The target is the antitoxin of a RelE/RelB toxin-antitoxin system from Thermoactinomyces.

Target sequence: MQALLATEVRRNWSSVFDSVVRQKPQPIRKNRDHAWLINDQQLKDVLSRYRFTLKYEVDETGAYCGYLEEIDIVCDAPNLKELKKEVACDLIEYAKEYMEDFQLYYVAPNRKKHFPYVLHVLNQNNIQEVAALLDAEMEGA

Starting minibinder: MKKKEVRLYVAKNSKLSEENKKKIIEIVKKSKSFEELAEKLKNFFYELLGPGVPIRVKIRKDSLIVTVFNKRIIRLFIYSKKGKIYVKLSD

Here is the predicted structure of the unmutated complex.
């Protein structure tokens, strides 16, 4: 697939945007720099496997204590439904911070691998969609 | 009934020593505000990692986020809920 020059994209923006939305991704170049335009649904398809494993246990007080295997998030809640909600909220907060300081997070050896998960979280429309990315497993089961 | 109970949650595979985790908890227990807590945690990490390490602090109504931009990023998410203080540590 051939890249369009940045000047061609600017000159033909409406046509390029409509093609990306309706048809297929478009690579763009400016000098030696390369970028892509991709629509939201196709990006969701690319990222669809970046789901989370929520491992949890119930302690002696009845509290649901859980953590994610993929990103280092830990939460405590009175039941599984609230645990998923708390984890989803923490994920959204982390993902926003990741993007706010992207140049620091993306180069860190313990955080670089989080990027596709972070992007997938931010591409969801609401907290319920983020919570739907969690596959809960009781420890010791 | 305990007041100012602190719960520590540590991410899997943390590289911080148990001694340093205990020191962080003591700082949380002794601090009377998120502003004081942030200042004490910054000083703790400056002593641990050197005064040049970048540290970002975000103080919100009921939470504090301290992010230490060492080679490995250390993140502390500290929040108050129903009279308890929760500390989530990841590195």
């Amino acid at each position: 697939m051939q890249a369009l020059l940045a000047t061609e994209v600017r000159r033909n923006w409406s046509s390029v945007f409509d093609s990306v939305v309706r048809q297929k991704p478009q690579p763009i170049r400016k000098n030696r720099d390369h970028a892509w335009l991709i629509n939201d649904q196709q990006l969701k398809d690319v990222l669809s496997r970046y789901r989370f494993t929520l491992k949890y246990e119930v302690d002696e007080t009845g509290a649901y204590c859980g953590y994610l295997e993929e990103i280092d998030i830990v939460c405590d809640a009175p039941n599984l439904k609230e645990l998923k909600k708390e984890v989803a909220c923490d994920l959204i907060e982390y993902a926003k911070e990741y993007m706010e300081d992207f140049q620091l997070y993306y180069v860190a050896p313990n955080r670089k691998k989080h990027f596709p998960y972070v992007l997938h979280v931010l591409n969801q429309n609401n907290i319920q969609e983020v919570a739907a990315l969690l596959d809960a497993e009781m420890e010791g089961a | 009934m305990k007041k100012k109970e602190v719960r520590l949650y540590v991410a899997k595979n943390s590289k911080l020593s148990e001694e340093n985790k205990k020191k962080i908890i003591e700082i949380v227990k002794k601090s009377k505000s998120f502003e004081e807590l942030a200042e004490k945690l910054k000083n703790f990490f400056y002593e641990l990692l050197g005064p040049g390490v970048p540290i970002r602090v975000k103080i919100r109504k009921d939470s504090l986020i301290v992010t230490v931009f060492n080679k490995r990023i250390i993140r502390l998410f500290i929040y108050s809920k129903k009279g308890k203080i929760y500390v989530k540590l990841s590195d």

All structures and effects on binding described here are computer predictions, not measurements.

## Round 1: positions 60 and 81

With phenylalanine in place of both Arg60 and Lys81, the binder scores below the starting design, which remains the template. These loop residues form salt bridges with the target's Glu93 and Glu86, respectively. Phe60 only grazes Glu93, and Phe81 finds no lasting partner. Uncharged rings cannot pair with carboxylates, which probably outweighs a new contact between binder Tyr86 and target Asp76.

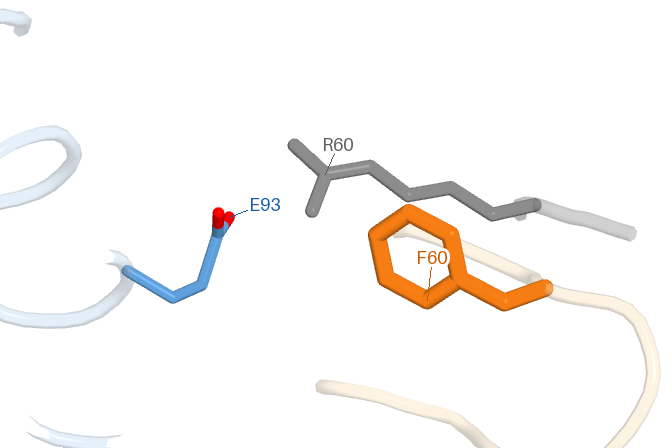
Phenylalanine in place of binder Arg60 near target Glu93, with the old side chain gray, the new one orange and target residues blue. Each close-up shows one of several predicted models, with close polar atoms joined by dashes; the text follows the consensus of the predictions, so the two can differ.

## Round 2: positions 56 and 77

Lysine in place of Arg56 and histidine in place of Phe77 leave the ranking essentially unchanged, and the template stays. On the binder's second strand, Lys56 keeps the salt bridge to target Asp101 and adds one to Glu100. On the fourth, His77 merely brushes the target's Asp90 and Glu93, where the phenylalanine rests against Asp90. Both mutations may be tolerated, or their effects may cancel.

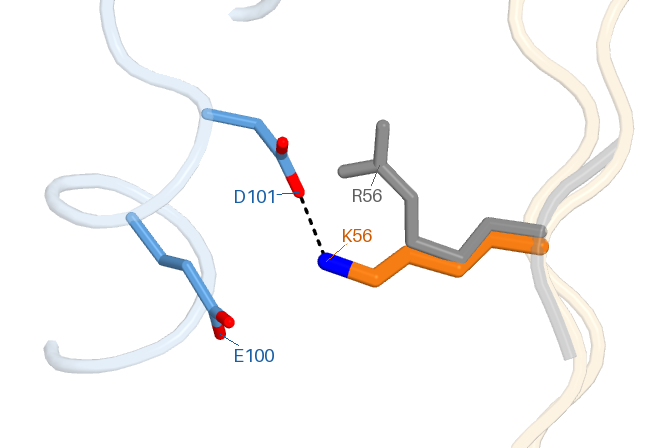
Lysine in place of binder Arg56, with target Glu100 and Asp101.

## Round 3: positions 71, 72 and 73

The binder takes tyrosine in place of Lys71 and of Arg72, and asparagine in place of Ile73. It ranks far lower, and the mutations are dropped. In this loop, Tyr71 still meets target Pro109, and Tyr72 trades side-chain packing for a backbone hydrogen bond to target Asn110.

Binder Ile73 lies against the target's Tyr105, Ala108 and Arg111, with backbone hydrogen bonds to Asn110 and Arg111. Asparagine loses Tyr105 and the bond to Asn110. A polar amide at this largely nonpolar spot is a plausible cause, though the loop also gives up two positive charges.

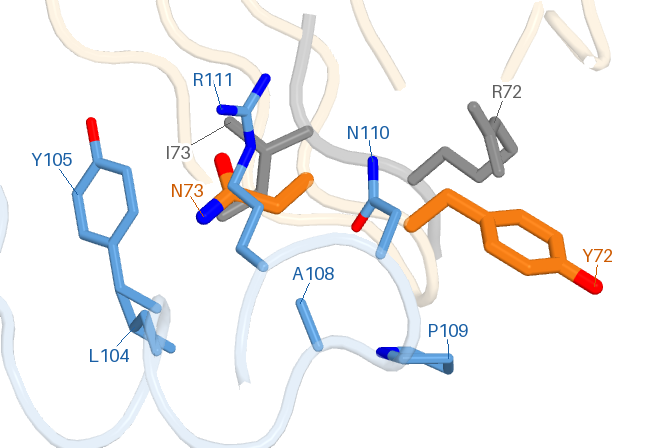
Asparagine in place of binder Ile73 and tyrosine in place of Arg72, with target Leu104, Tyr105 and Ala108 through Arg111.

## Round 4: positions 56 and 77

Histidine in place of Arg56, together with tyrosine in place of Phe77, is disfavored by the calculation, so the template stands. Tyr77 sits against target Asp90 as the phenylalanine does. His56, shorter than arginine and mostly uncharged, makes a hydrogen bond to target Asp101 instead of a salt bridge. Since the lysine variant holds its rank, charge may be what matters at position 56.

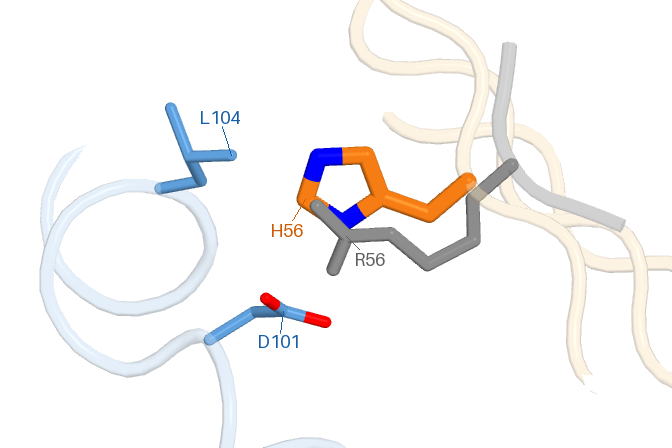
Histidine in place of binder Arg56, with target Asp101 and Leu104.

## Round 5: positions 60, 69 and 90

Isoleucine in place of Arg60, tyrosine in place of Phe69 and arginine in place of Ser90 give a design that scores far below the template and is discarded. It cannot be placed reliably on the target, so its contacts are unknown. In the template, Arg60 pairs with target Glu93, Phe69 lies against Asp101, Leu104 and Tyr105, and Ser90 hydrogen-bonds to Arg111. A bulky positive side chain beside that target arginine could crowd or repel it, but the three effects cannot be separated.

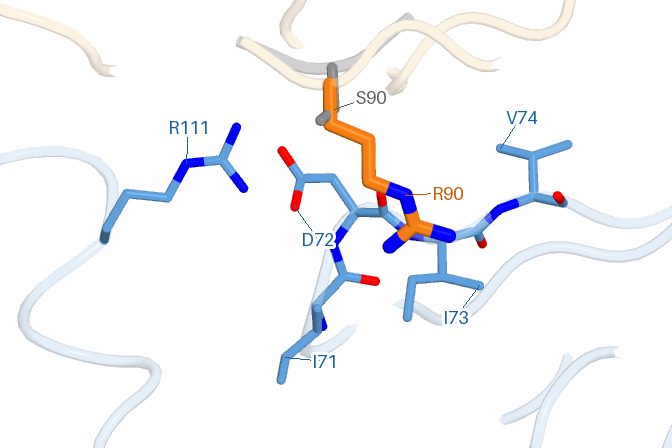
Arginine in place of binder Ser90, with the variant laid onto the earlier design's pose, beside target Ile71 through Val74 and Arg111.

## Round 6: positions 69 and 77

The calculation disfavors tyrosine in place of Phe69 combined with arginine in place of Phe77, and neither is kept. Arg77 replaces simple contact with salt bridges to the target's Asp90 and Glu93. Tyr69 gains a hydrogen bond to target Asp101 and stays against Leu104, but leaves Tyr105. The new polar contacts may not repay that lost aromatic packing.

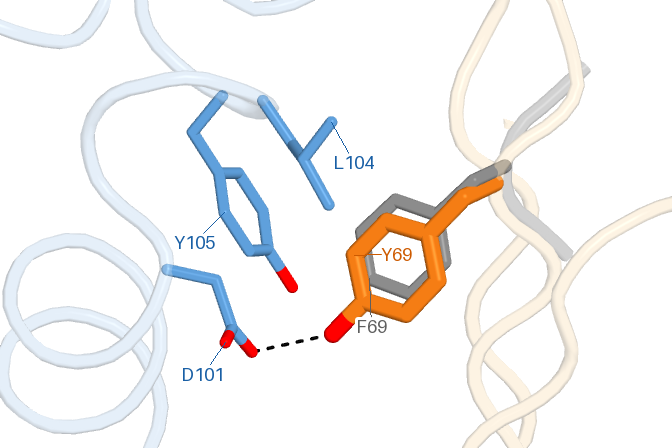
Tyrosine in place of binder Phe69, with target Asp101, Leu104 and Tyr105.

## Round 7: positions 77, 84 and 88

With histidine in place of Phe77, proline in place of Lys84 and arginine in place of Lys88, the binder ranks higher and becomes the template. It also settles differently on the target. His77 moves from the target's Asp90 to its Ile73 and Val74, hydrogen-bonding to the Val74 backbone. Pro84 rests on target Asp59 and Glu60, whereas the lysine has no consistent partner.

On the binder's fifth strand, Lys88 contacts target Val74 and Cys75 and pairs with Asp90. Arg88 instead lies along Tyr67 and Asp72 through Val74, and hydrogen-bonds to the backbone of Leu68 and Glu69, a role suited to its flat, donor-rich tip. Binder Arg7 and Tyr9 both reach target Glu57, while binder Ile65 leaves Glu93. The gain may come from the new seating as a whole, and no single mutation can be credited.

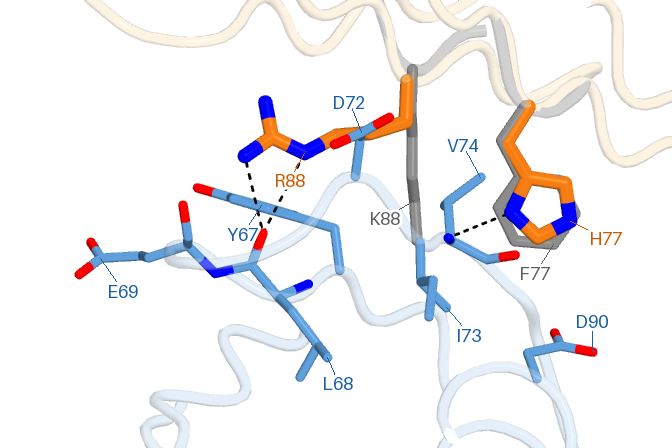
Arginine in place of binder Lys88 and histidine in place of Phe77, with the old binder laid onto the new pose, beside target Tyr67 through Glu69, Asp72 through Val74 and Asp90.

## Round 8: positions 77 and 88

Arginine in place of His77 and tyrosine in place of Arg88 score about level with the template, which is retained. Arg77 exchanges the hydrogen bond to target Val74 for a salt bridge to Asp90. Tyr88 covers the same target residues as arginine and keeps the bond to the Leu68 backbone, though not to Glu69. This suggests that a long, flat hydrogen-bond donor can serve at position 88 without a charge.

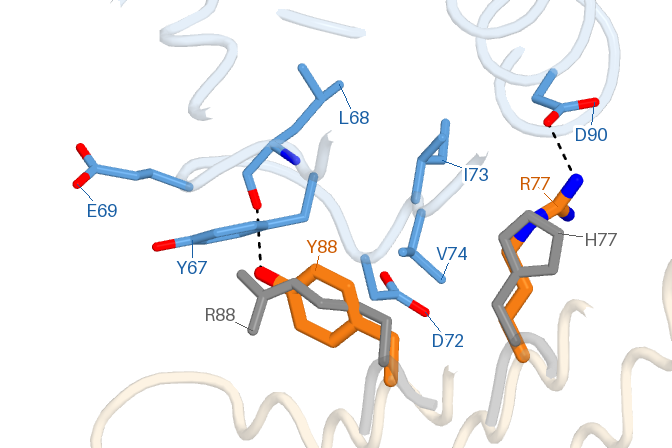
Tyrosine in place of binder Arg88 and arginine in place of His77, with target Tyr67 through Glu69, Asp72 through Val74 and Asp90.

## Round 9: positions 13 and 81

Aspartate in place of Asn13, along with arginine in place of Lys81, is favored by the calculation, and both mutations enter the template. Asn13 has no regular partner, whereas Asp13 forms a salt bridge with target Lys113. Lys81 by now only skims target Asp76, but Arg81 pairs with it and also touches Ala77. Each loop thus gains a complementary charge pair, and either or both could account for the improvement.

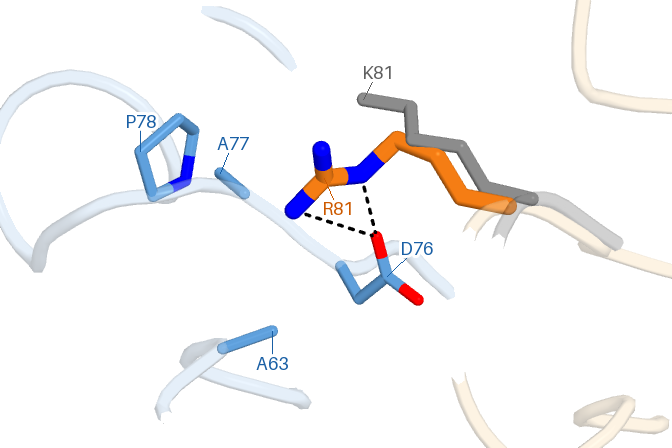
Arginine in place of binder Lys81, with target Ala63, Asp76, Ala77 and Pro78.

## Round 10: positions 86 and 88

Histidine in place of Tyr86 and glutamine in place of Arg88 rank lower and are not carried forward. His86 keeps the contacts with target Cys65, Val74 and Asp76, but its hydrogen bond goes to Asp76 instead of Asp59. Gln88 bonds to the backbone of target Ile73 and Val74 and no longer reaches Tyr67, Leu68 or Glu69. Binder Tyr9 also loses its bond to target Glu57. The shorter side chains seem to give up the far side of this patch.

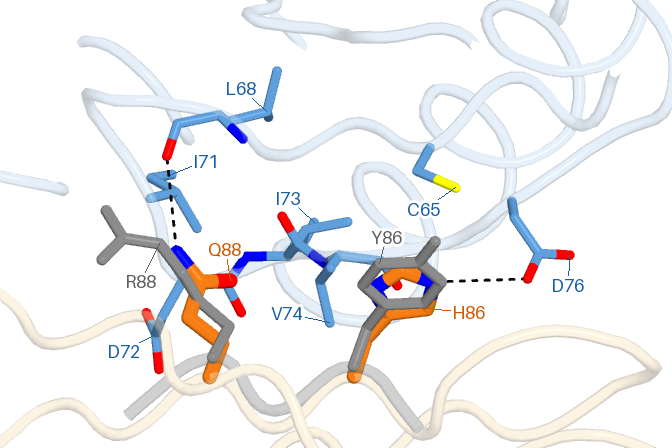
Glutamine in place of binder Arg88 and histidine in place of Tyr86, with target Cys65, Leu68, Ile71 through Val74 and Asp76.

## Round 11: positions 56 and 75

A binder with glutamate in place of Arg56 and leucine in place of Arg75 scores below the template and is set aside. Glu56 loses the salt bridge to target Asp101 and brings a negative charge near Glu97. Leu75 preserves the contact with target Asp72 and Tyr94 but cannot make arginine's hydrogen bond to the Asp72 backbone. Both losses could contribute, and the result again fits a preference for positive charge at position 56.

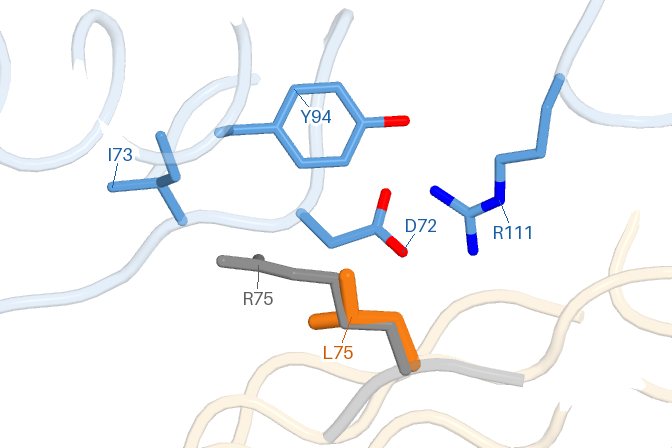
Leucine in place of binder Arg75, with target Asp72, Ile73, Tyr94 and Arg111.

## Round 12: positions 67 and 72

Aspartate in place of Thr67, paired with glycine in place of Arg72, ranks lower, leaving the template as it is. Thr67, on the third strand, only grazes target Tyr105, while Asp67 sits near the similarly charged Glu97. Glycine has no side chain to lay against target Pro109 and Asn110 as Arg72 does. Binder Phe69 also loses target Tyr105, so repulsion and thinner packing are both plausible causes.

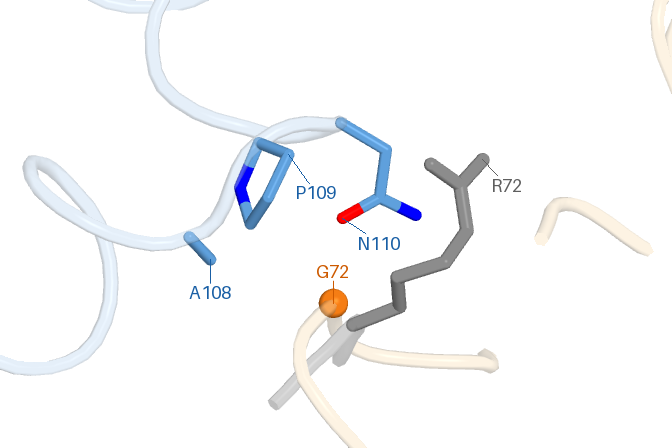
Glycine in place of binder Arg72, with target Ala108, Pro109 and Asn110.

## Round 13: positions 79 and 90

With isoleucine in place of Tyr79 and glycine in place of Ser90, the design scores above the template and replaces it. On the fourth strand, Tyr79 spans target Val74, Cys75 and Asp76, whereas Ile79 touches only Val74. Gly90 keeps the backbone hydrogen bond to target Arg111 but loses serine's contact with Asp72. Binder Tyr86 also leaves target Val74 and Asp76. The contacts shrink, so they do not explain the gain.

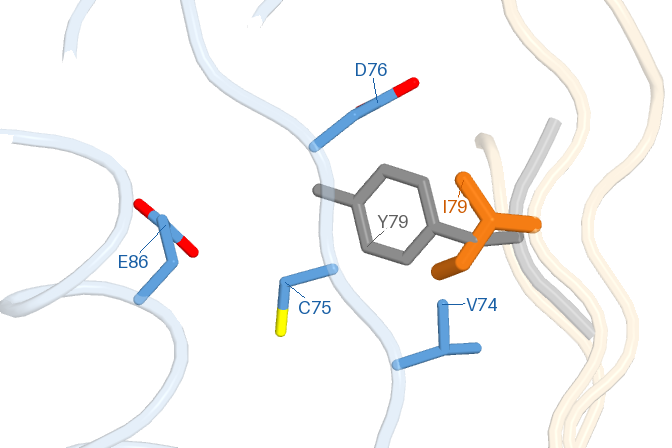
Isoleucine in place of binder Tyr79, with target Val74, Cys75, Asp76 and Glu86.

## Round 14: positions 69, 73 and 75

Alanine in place of Phe69, glutamate in place of Ile73 and lysine in place of Arg75 are strongly disfavored by the calculation, and the template holds. No trustworthy model of the complex emerges. In the template, binder Phe69 and Ile73 together cover the target's Leu104, Tyr105 and Ala108, while Arg75 bonds to the backbone of target Asp72. Removing the ring and putting a charge beside it probably undoes this hydrophobic cluster, although the lysine may share the blame.

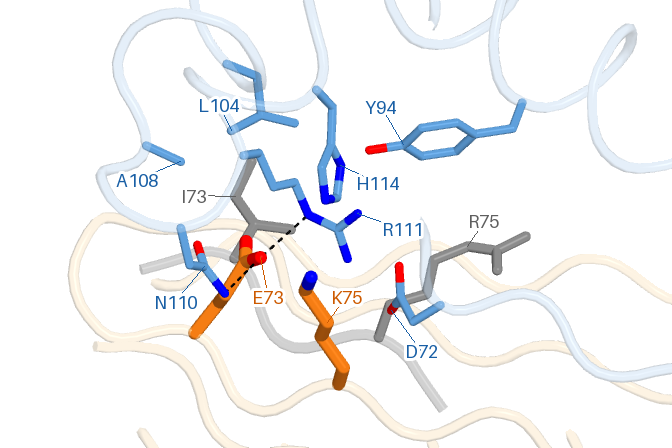
Glutamate in place of binder Ile73 and lysine in place of Arg75, with target Asp72, Tyr94, Leu104, Ala108, Asn110, Arg111 and His114.

## Round 15: positions 7, 72 and 73

The binder receives methionine in place of Arg7, glutamate in place of Arg72 and methionine in place of Ile73. It ranks lower and is not adopted. On the first strand, Met7 loses arginine's salt bridges to target Glu57 and Glu60 and finds nothing in return. Glu72 keeps target Pro109 but not Asn110. Met73 retains isoleucine's contacts and adds target Leu104, though binder Phe69 loses Tyr105. Shedding positive charge against an acidic target is a likely cost.

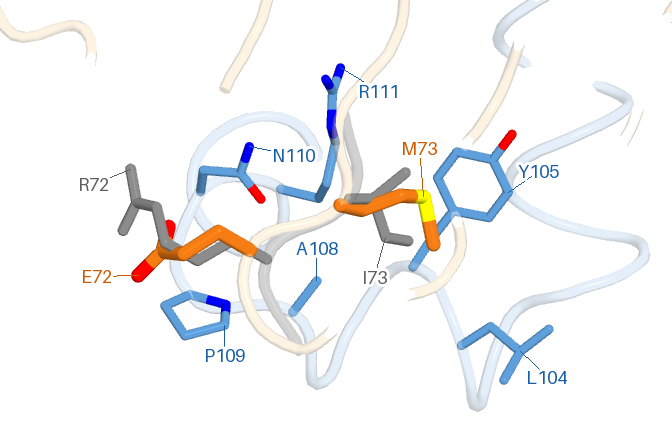
Methionine in place of binder Ile73 and glutamate in place of Arg72, with target Leu104, Tyr105 and Ala108 through Arg111.

## Round 16: positions 67, 73 and 86

Valine in place of Thr67, leucine in place of Ile73 and phenylalanine in place of Tyr86 score below the template, which is kept. Val67, like threonine, scarcely meets target Tyr105. Leu73 keeps the backbone hydrogen bonds but loses target Ala108. Phe86 adds contact with target Val74 and Asp76, yet lacks the hydroxyl that bonds to Asp59, and binder Arg7 loses target Glu60. Side-chain shape at 73 and the hydroxyl at 86 may each matter.

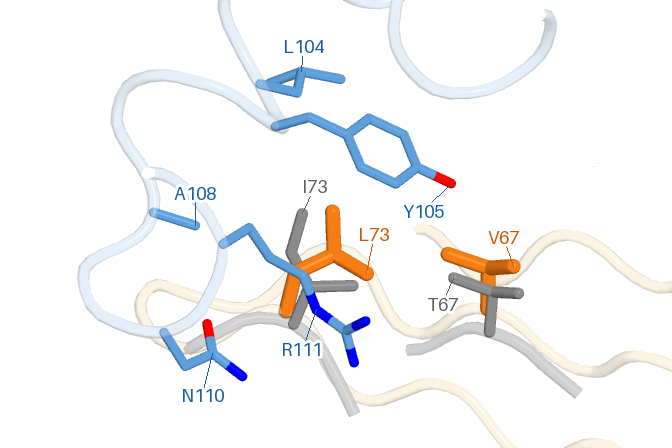
Leucine in place of binder Ile73 and valine in place of Thr67, with target Leu104, Tyr105, Ala108, Asn110 and Arg111.

## The final design

The best design is the template from round 13. It ranks far higher than the start and has a confidently predicted interface. It carries Asp13, His77, Ile79, Arg81, Pro84, Arg88 and Gly90.

Final sequence: MKKKEVRLYVAKDSKLSEENKKKIIEIVKKSKSFEELAEKLKNFFYELLGPGVPIRVKIRKDSLIVTVFNKRIIRLHIISRKGPIYVRLGD

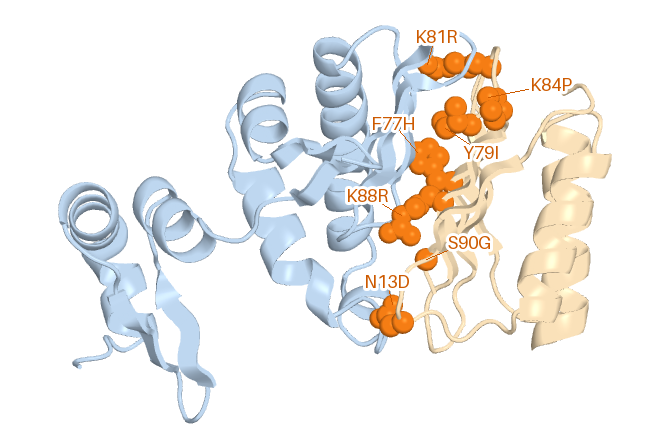
The whole final complex, with the target pale blue, the binder pale orange and the side chains that differ from the start as orange spheres.

## What this target wants

Because the mutations come in groups, preferences at single positions are inferences. The predictions favor a hydrophobic pair, binder Phe69 and Ile73, against the target's Leu104, Tyr105 and Ala108, with binder Arg72 alongside on target Pro109 and Asn110. Every variant that alters this pair ranks lower, and those with a polar or charged residue at 73 rank far lower.

Along the target's strands, the predictions favor a long, flat hydrogen-bond donor at binder position 88, arginine or possibly tyrosine, reaching target Tyr67 and the Leu68 backbone. Binder Tyr86 bonds to target Asp59, Arg75 to the Asp72 backbone and His77 to the Val74 backbone, though position 77 appears more tolerant. Binder Ile79 and Pro84 add nonpolar contact, and small residues seem to suit position 90 beside target Arg111.

Around these contacts, the favored binder is mostly positive: Arg7 meets target Glu57 and Glu60, arginine or lysine at 56 meets Asp101, Arg60 meets Glu93, and Arg81 meets Asp76. Binder Asp13 is the exception, facing target Lys113. The predictions argue against neutralizing those positive residues, placing acids at binder positions 56, 67 or 72, shortening the side chains at 86 and 88, or putting a bulky positive residue at 90.